The target was a RelE/ParE family toxin from a type II toxin-antitoxin system of Pseudomonadota: MRRLVIEPPARADIKAIRAYSRRAFGSGAQQKYGALMRRAFVLLCADPERAGAQRREDLPRAPYVFHLRHARTRGAAPKTARHFIIFTFDEAALTVLRVLHDSMDVPQRLGDD

The starting design was a 71-residue minibinder: SDDFLDIYQDMISAFGSKSSSSTREEAKEMLFSTFYNATGGDASKEEIKEAYEFINLLVEVAYEEKEEEEQ

Here is the predicted structure of the unmutated complex.
């Protein structure tokens, strides 16, 4: 199991998602979406090359991307998962660079921050 | 805190370095004690439920990985 490292831009992304979910869909939806993200972190720390994780050599630093839909469970997860986790890893740590909505321009957002 | 992100991050990180000799039950107890101490006993019933669900997931994933290494 790798250590989890969350870079400052990714911390800001998570905070913004939390605030938006609460305002738009209420605290119940916020809690479920938070649980989905935490599940993804556990799964990736255990196996960063799991099904749904894809290396993006076309992006700066050739990070991996993992869409949150791949972390859903059959009955307990939010019906819509809308974010990618953008990450790198080595033997010791999984480093989360960004958490971006699937409608965003990932090359631009990753490069800008 | 920001939905206790730092506490959950710490649980993942500490677990990976220290859990190999503990039973599943011992690991869950240690992780819940960590959560309880870090929140100062101020977590809501819903936050406690979320923490238990997360701890169960973390321990099951980690012990599944350990079993695969033994095979």
């Amino acid at each position: 199991m790798r250590r989890l490292v969350i870079e400052p831009p990714a911390r800001a992304d998570i905070k913004a998602i939390r605030a938006y979910s609460r305002r738009a869909f209420g605290s119940g939806a916020q809690q479920k979406y938070g649980a989905l993200m935490r599940r993804a972190f556990v799964l990736l720390c255990a196996d960063p090359e799991r099904a749904g994780a894809q290396r993006r050599e076309d992006l700066p630093r050739a990070p991996y991307v993992f869409h949150l839909r791949h972390a859903r469970t059959r009955g307990a997860a939010p019906k819509t998962a809308r974010h990618f986790i953008i990450f790198t890893f080595d033997e010791a740590a999984l480093t989360v660079l960004r958490v971006l909505h699937d409608s965003m321009d990932v090359p631009q957002r990753l490069g800008d921050d | 805190s920001d939905d206790f992100l730092d506490i959950y991050q710490d649980m993942i990180s500490a677990f990976g370095s220290k859990s190999s000799s503990s039973t599943r039950e011992e690991a869950k107890e240690m992780l819940f004690s960590t959560f309880y101490n870090a929140t100062g006993g101020d977590a809501s019933k819903e936050e406690i439920k979320e923490a238990y669900e997360f701890i169960n997931l973390l321990v099951e994933v980690a012990y599944e990985e350990k079993e695969e290494e033994e095979q």

The site spanned the target's N-terminal strand, around Leu4 and Ile6, and neighboring helices bearing Arg11, Arg18, Arg38 and Val42. The binder laid its first helix along the strand and its third across Val42. All structures and binding changes here were computed, not measured in the lab.

The first variant changed binder leucine 5 to phenylalanine and phenylalanine 54 to tryptophan. Leu5 had packed against target Ile6 and Ile14, and Phe54 against target Arg38 and Val42. The pair was predicted to weaken affinity sharply, and no reliable complex emerged. Either larger ring may have crowded the interface.

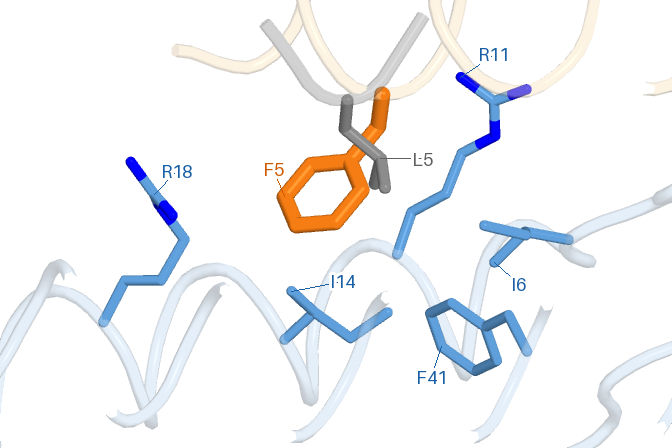
Leucine 5 to phenylalanine near target Ile6 and Ile14, with the old side chain gray, the new one orange and target residues blue. Throughout, dashed lines are the polar contacts of just the one model drawn; some don't hold up in repeat predictions, and the text doesn't count them.

Next came binder isoleucine 12 to arginine, in the first helix, where Ile12 had rested on target Leu4, Val42 and Cys45. Predicted affinity worsened greatly, with no trustworthy pose. A long, charged side chain probably suited this greasy patch poorly, especially with so many target arginines around.

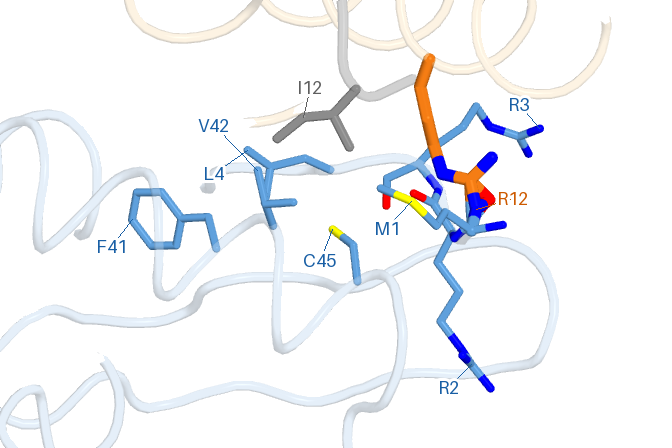
Isoleucine 12 to arginine, with target Leu4, Val42 and Cys45.

Binder isoleucine 12 to proline was paired with glutamate 65 to isoleucine, whose original side chain had hydrogen-bonded to the backbone of target Met1. With both applied, modelled binding was much reduced and the pose uncertain. Proline tends to break helices and isoleucine cannot make that side-chain bond, so either could have contributed.

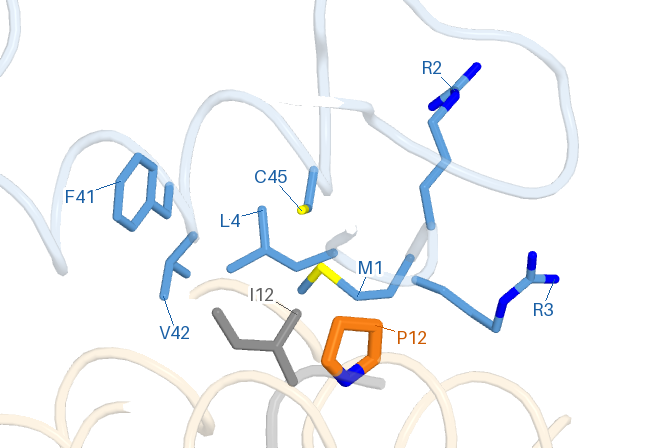
Isoleucine 12 to proline, overlaid on the earlier pose beside target Leu4 and Val42.

In the binder's third helix, glutamate 46 to glutamine came with phenylalanine 54 to arginine. Glu46 had only grazed target Gln31, while Phe54 lay on target Arg38 and Val42. These substitutions made the design bind far worse in the model, without a dependable pose. Placing a positive charge beside target Arg38 was a plausible cause, though it was not tested alone.

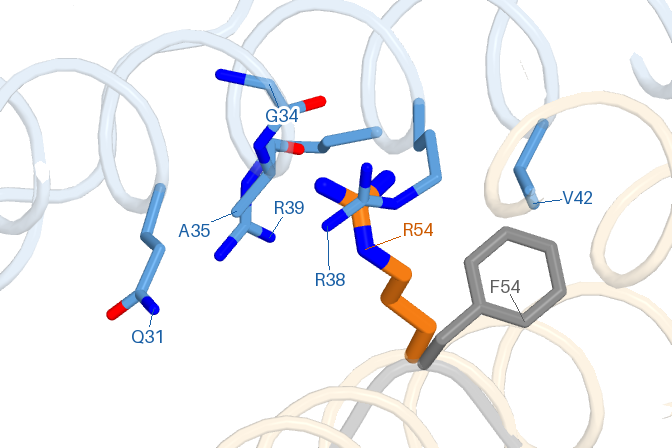
Phenylalanine 54 to arginine, overlaid on the earlier pose near target Arg38 and Val42.

Binder glutamate 53 to aspartate shortened a third-helix residue that had no lasting contact with the target. It improved predicted affinity, and this variant became the current lead. Asp53 made no steady contact either, so the contacts did not explain the gain.

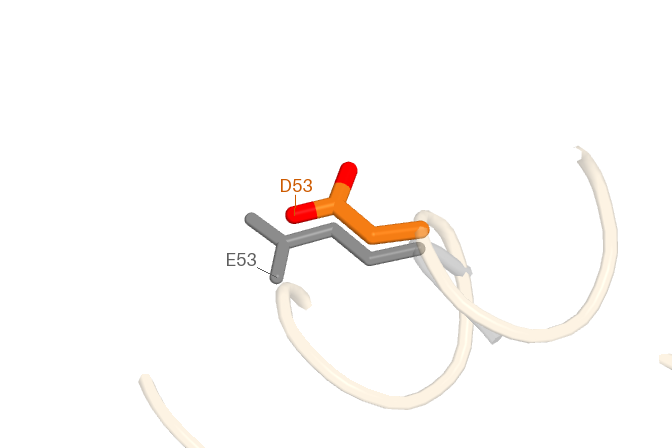
Glutamate 53 to aspartate, with no target residue close enough to draw.

The following variant combined binder aspartate 3 to glutamate with phenylalanine 15 to arginine. These first-helix residues had touched target Arg18 and Met1, respectively. Computed affinity fell steeply, and the binder could not be placed with confidence. Trading a nonpolar ring for a positive charge seemed the harsher change, but the two effects were not separated.

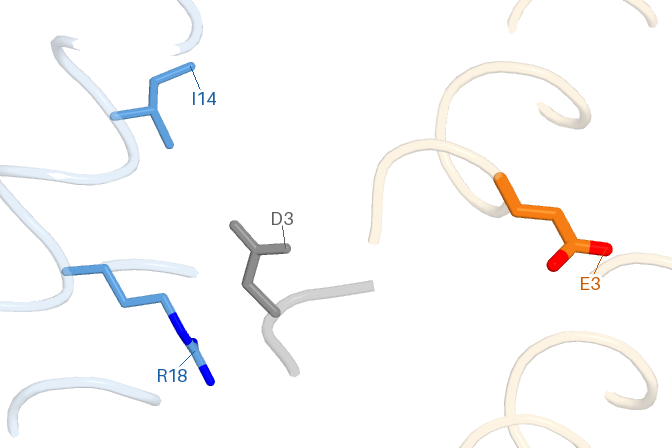
Aspartate 3 to glutamate, overlaid on the earlier pose near target Ile14 and Arg18.

Binder isoleucine 12 to threonine altered a residue that, in the current lead, touched target Met1, Leu4, Phe41, Val42 and Cys45. With it applied, predicted binding was reduced. Thr12 sat against target Arg3 and Leu4 and hydrogen-bonded to the Leu4 backbone, while binder Gln9 moved its backbone bond from target Leu4 to Ile6. The new bonds apparently did not repay the lost nonpolar packing.

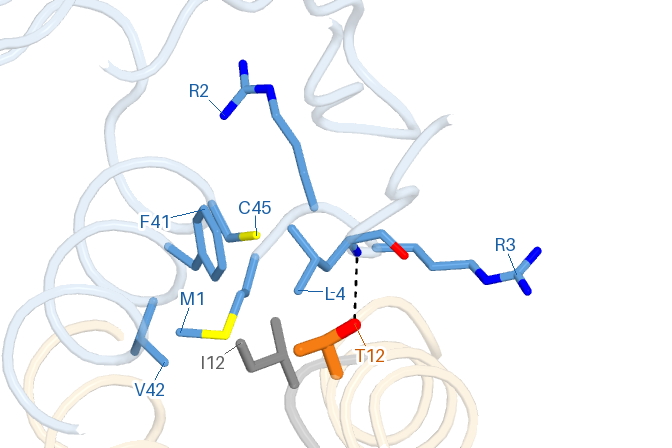
Isoleucine 12 to threonine, with target Arg3, Leu4, Phe41 and Val42.

At the binder's N-terminus, aspartate 2 to asparagine was joined by aspartate 3 to serine. Asp2 had hydrogen-bonded through its backbone to target Arg18, which Asp3 also touched. The changes left the design binding much worse in the prediction. Asn2 merely brushed target Arg11 and Lys15, and Ser3 had no steady partner. Removing two negative charges probably weakened the attraction to this basic helix.

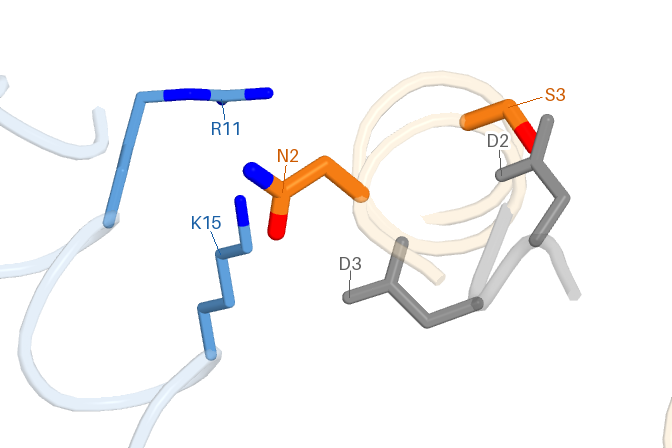
Aspartate 2 to asparagine and aspartate 3 to serine near target Arg11 and Lys15, with the old binder overlaid on the new pose.

Binder leucine 5 to phenylalanine was then tried alone, again replacing the residue against target Ile6 and Ile14. It weakened predicted affinity severely. The ring kept target Ile14 and reached Arg38 but lost Ile6, and binder Asp3, Ile12 and Phe15 each shed a contact. The extra bulk likely nudged the helix out of place, which could also account for the first variant.

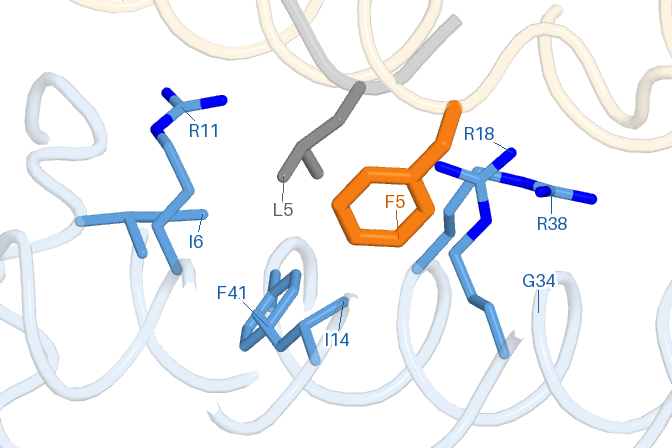
Leucine 5 to phenylalanine, with target Ile6, Ile14 and Arg38.

Binder aspartate 6 to tyrosine arrived with leucine 58 to phenylalanine. Asp6 had formed a salt bridge with target Arg11, and Leu58 had nestled against target Met1 and Val42. Modelled affinity worsened considerably, and no convincing pose was found. Loss of the charge pair, crowding at Val42, or both may have been responsible.

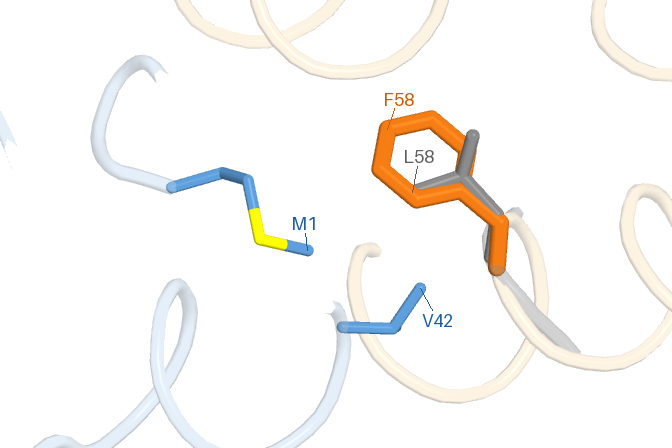
Leucine 58 to phenylalanine, with target Met1 and Val42.

Another variant made binder aspartate 2 to lysine and glutamine 9 to glutamate. Asp2 had bonded to target Arg18, while Gln9 had touched target Leu4 and Ile6 and hydrogen-bonded to Arg11 and the Leu4 backbone. With these in place, expected binding was greatly reduced. Glu9 formed a salt bridge with target Arg11, and binder Asp3 paired with Arg11 and Lys15. However, Lys2 found no stable partner, and binder Ile12 lost target Phe41 and Val42. Reversing a charge beside the basic helix may have outweighed the new bridges.

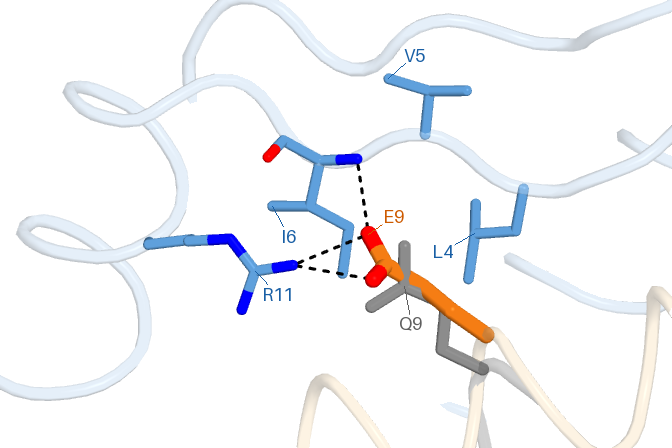
Glutamine 9 to glutamate, with target Leu4, Ile6 and Arg11.

Binder isoleucine 12 to threonine returned alongside glycine 16 to valine. Ile12 had covered the nonpolar patch around target Leu4 and Val42, whereas Gly16 had scarcely reached target Met1. The combination made the design bind better in the model and became the current lead, retaining Asp53. Thr12 again bonded to the target Leu4 backbone, and Val16 packed against target Met1 and Arg2. Since threonine alone had lost ground, valine made the difference here, probably by securing the end of the target chain.

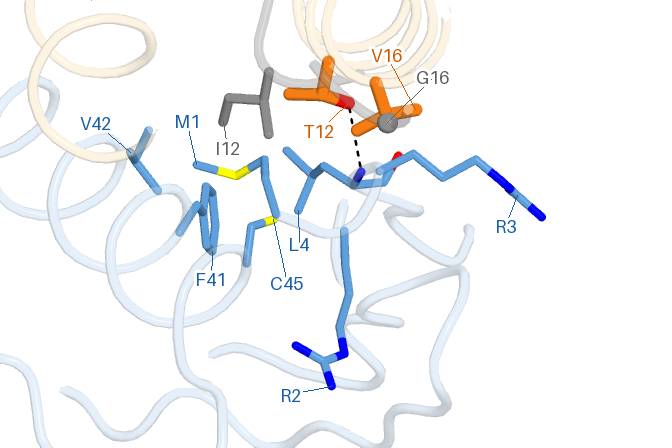
Isoleucine 12 to threonine and glycine 16 to valine, with target Met1, Arg2, Arg3 and Leu4.

On this new lead, binder glutamate 46 to aspartate was combined with phenylalanine 54 to leucine. Glu46 now hydrogen-bonded to target Gln31, and Phe54 still lay on target Arg38 and Val42. The pair was predicted to weaken affinity substantially. Both replacements only skimmed those partners, suggesting that the smaller side chains lacked the reach.

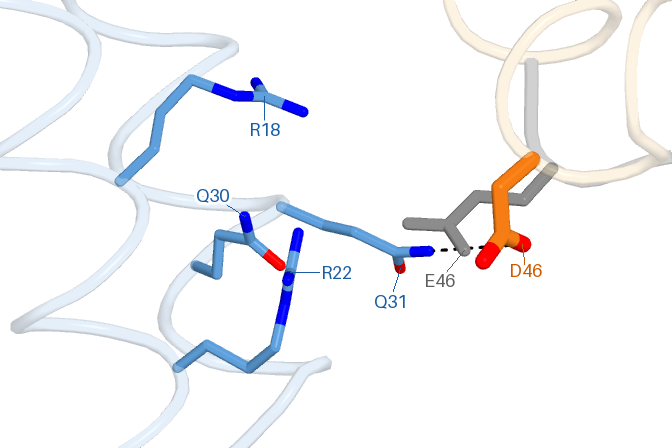
Glutamate 46 to aspartate, with target Gln30 and Gln31.

Binder glutamine 9 to glutamate was next paired with glutamate 65 to asparagine. Gln9 had lain along target Leu4, Val5 and Ile6, bonding to Arg11 and the Ile6 backbone, and Glu65 had bonded to the target Met1 backbone. Predicted affinity was roughly maintained, and the current lead stayed. Glu9 kept the strand contacts and formed a salt bridge with target Arg11, while Asn65 gave up its bond and grazed target Ala46. Either both changes were minor or they offset each other.

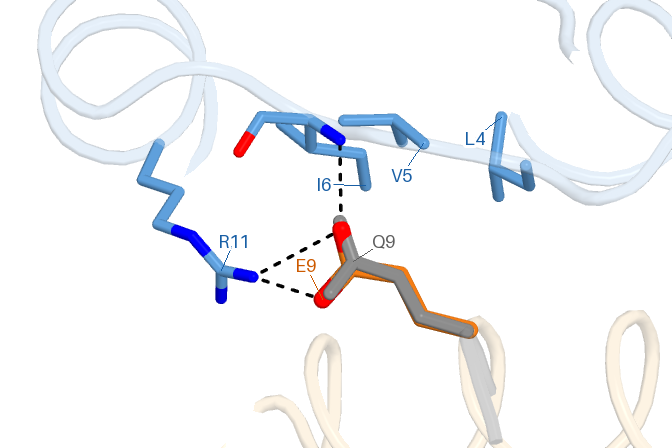
Glutamine 9 to glutamate, with target Leu4, Val5, Ile6 and Arg11.

Binder leucine 57 to valine trimmed a third-helix residue that touched target Arg39 and Val42. With it applied, computed binding was about the same, and it was not carried forward. Val57 kept both partners, so a smaller nonpolar group apparently sufficed.

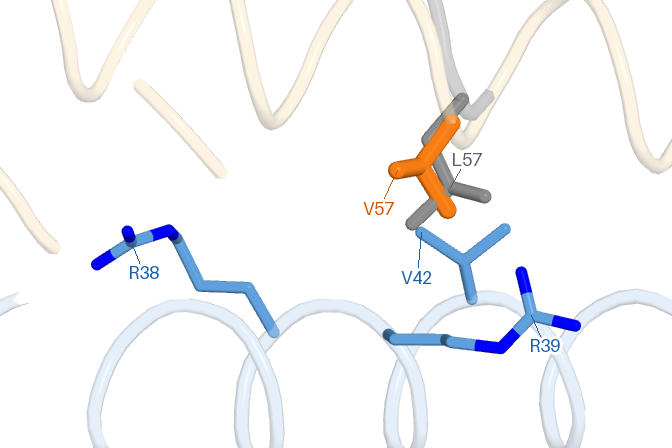
Leucine 57 to valine, with target Arg38, Arg39 and Val42.

Binder leucine 57 to valine was then combined with glutamate 65 to asparagine, revisiting the contacts with target Arg39, Val42 and Met1. The design bound essentially no differently in the model, leaving the current lead in place. Val57 held its contacts and Asn65 again lost the Met1 bond, which therefore seemed dispensable.

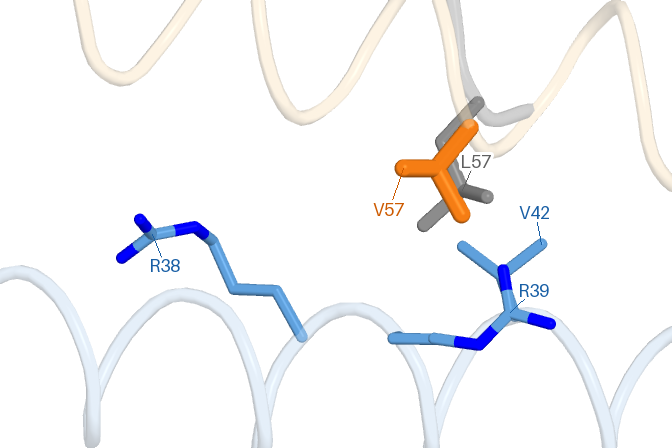
Leucine 57 to valine in the paired variant, beside target Arg39 and Val42.

Binder aspartate 6 to glutamate came with glutamine 9 to phenylalanine. Both original residues had engaged target Arg11, and Gln9 had also bonded to the target Ile6 backbone. The substitutions weakened predicted affinity drastically and gave no credible pose. A phenyl ring cannot make glutamine's hydrogen bonds, though the longer acid at position 6 may also have mattered.

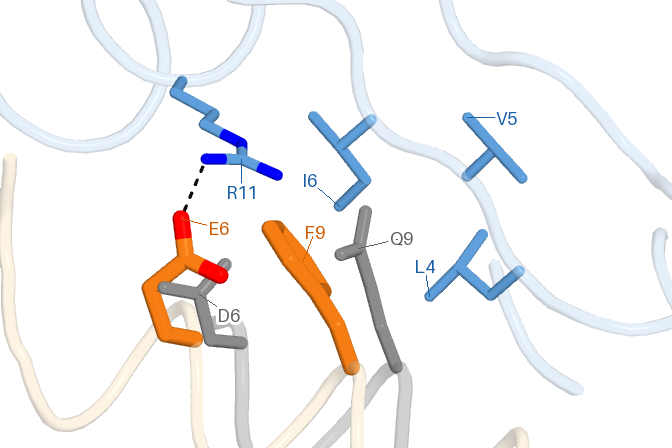
Glutamine 9 to phenylalanine and aspartate 6 to glutamate, with target Ile6 and Arg11.

Binder valine 16 to alanine was tried with alanine 62 to valine. Val16 had pressed on target Met1 and Arg2, while Ala62, in the third helix, had hardly touched Met1. Modelled affinity worsened greatly. Ala16 only brushed the target's first residues, although Val62 now packed against Met1. This fitted a need for bulk at position 16, but crowding from Val62 could not be excluded.

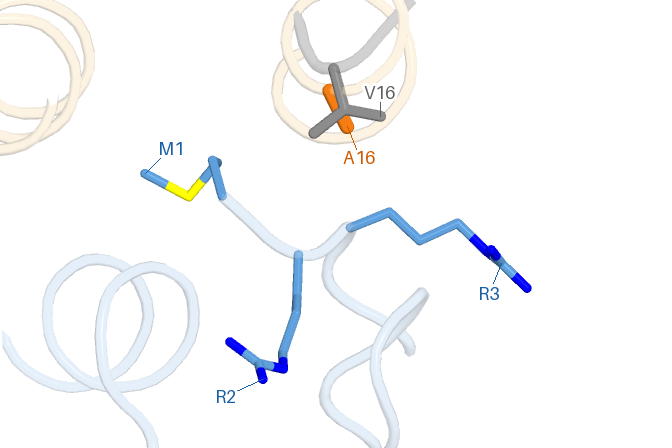
Valine 16 to alanine, with target Met1, Arg2 and Arg3.

The best design overall carried glutamate 53 to aspartate, isoleucine 12 to threonine and glycine 16 to valine. It had a confidently modelled interface and better predicted binding than the start: SDDFLDIYQDMTSAFVSKSSSSTREEAKEMLFSTFYNATGGDASKEEIKEAYDFINLLVEVAYEEKEEEEQ

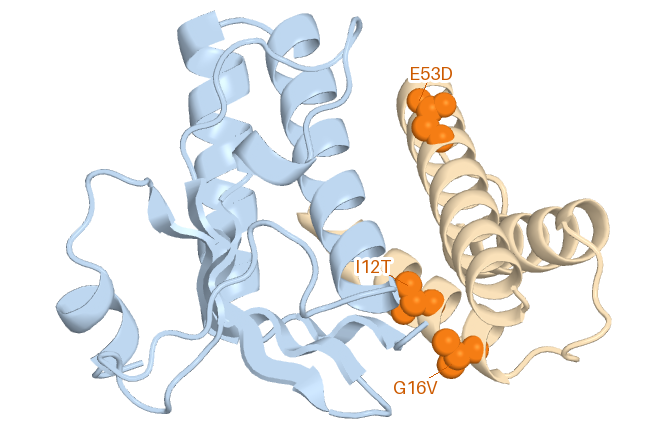
The final complex, with the target pale blue, the binder pale orange and side chains that differ from the start as orange spheres.

The predictions favored a binder whose first helix followed the target's N-terminal strand closely. That meant leucine at position 5 against target Ile6 and Ile14, a hydrogen-bonding glutamine or glutamate at 9, and threonine at 12 when supported by valine at 16. Acidic residues at binder positions 2, 3 and 6 appeared to suit the target's basic helix.

On the binder's third helix, the predictions favored keeping Phe54 and Leu58 over target Val42 and Glu46 within reach of target Gln31, although these were only changed in pairs. Aspartate was preferred at 53 for no evident reason, while 57 tolerated valine and 65 asparagine. The clearest things to avoid were phenylalanine at 5 and arginine at 12. More broadly, every variant that added a positive charge or a larger aromatic ring at this interface was predicted to bind far worse.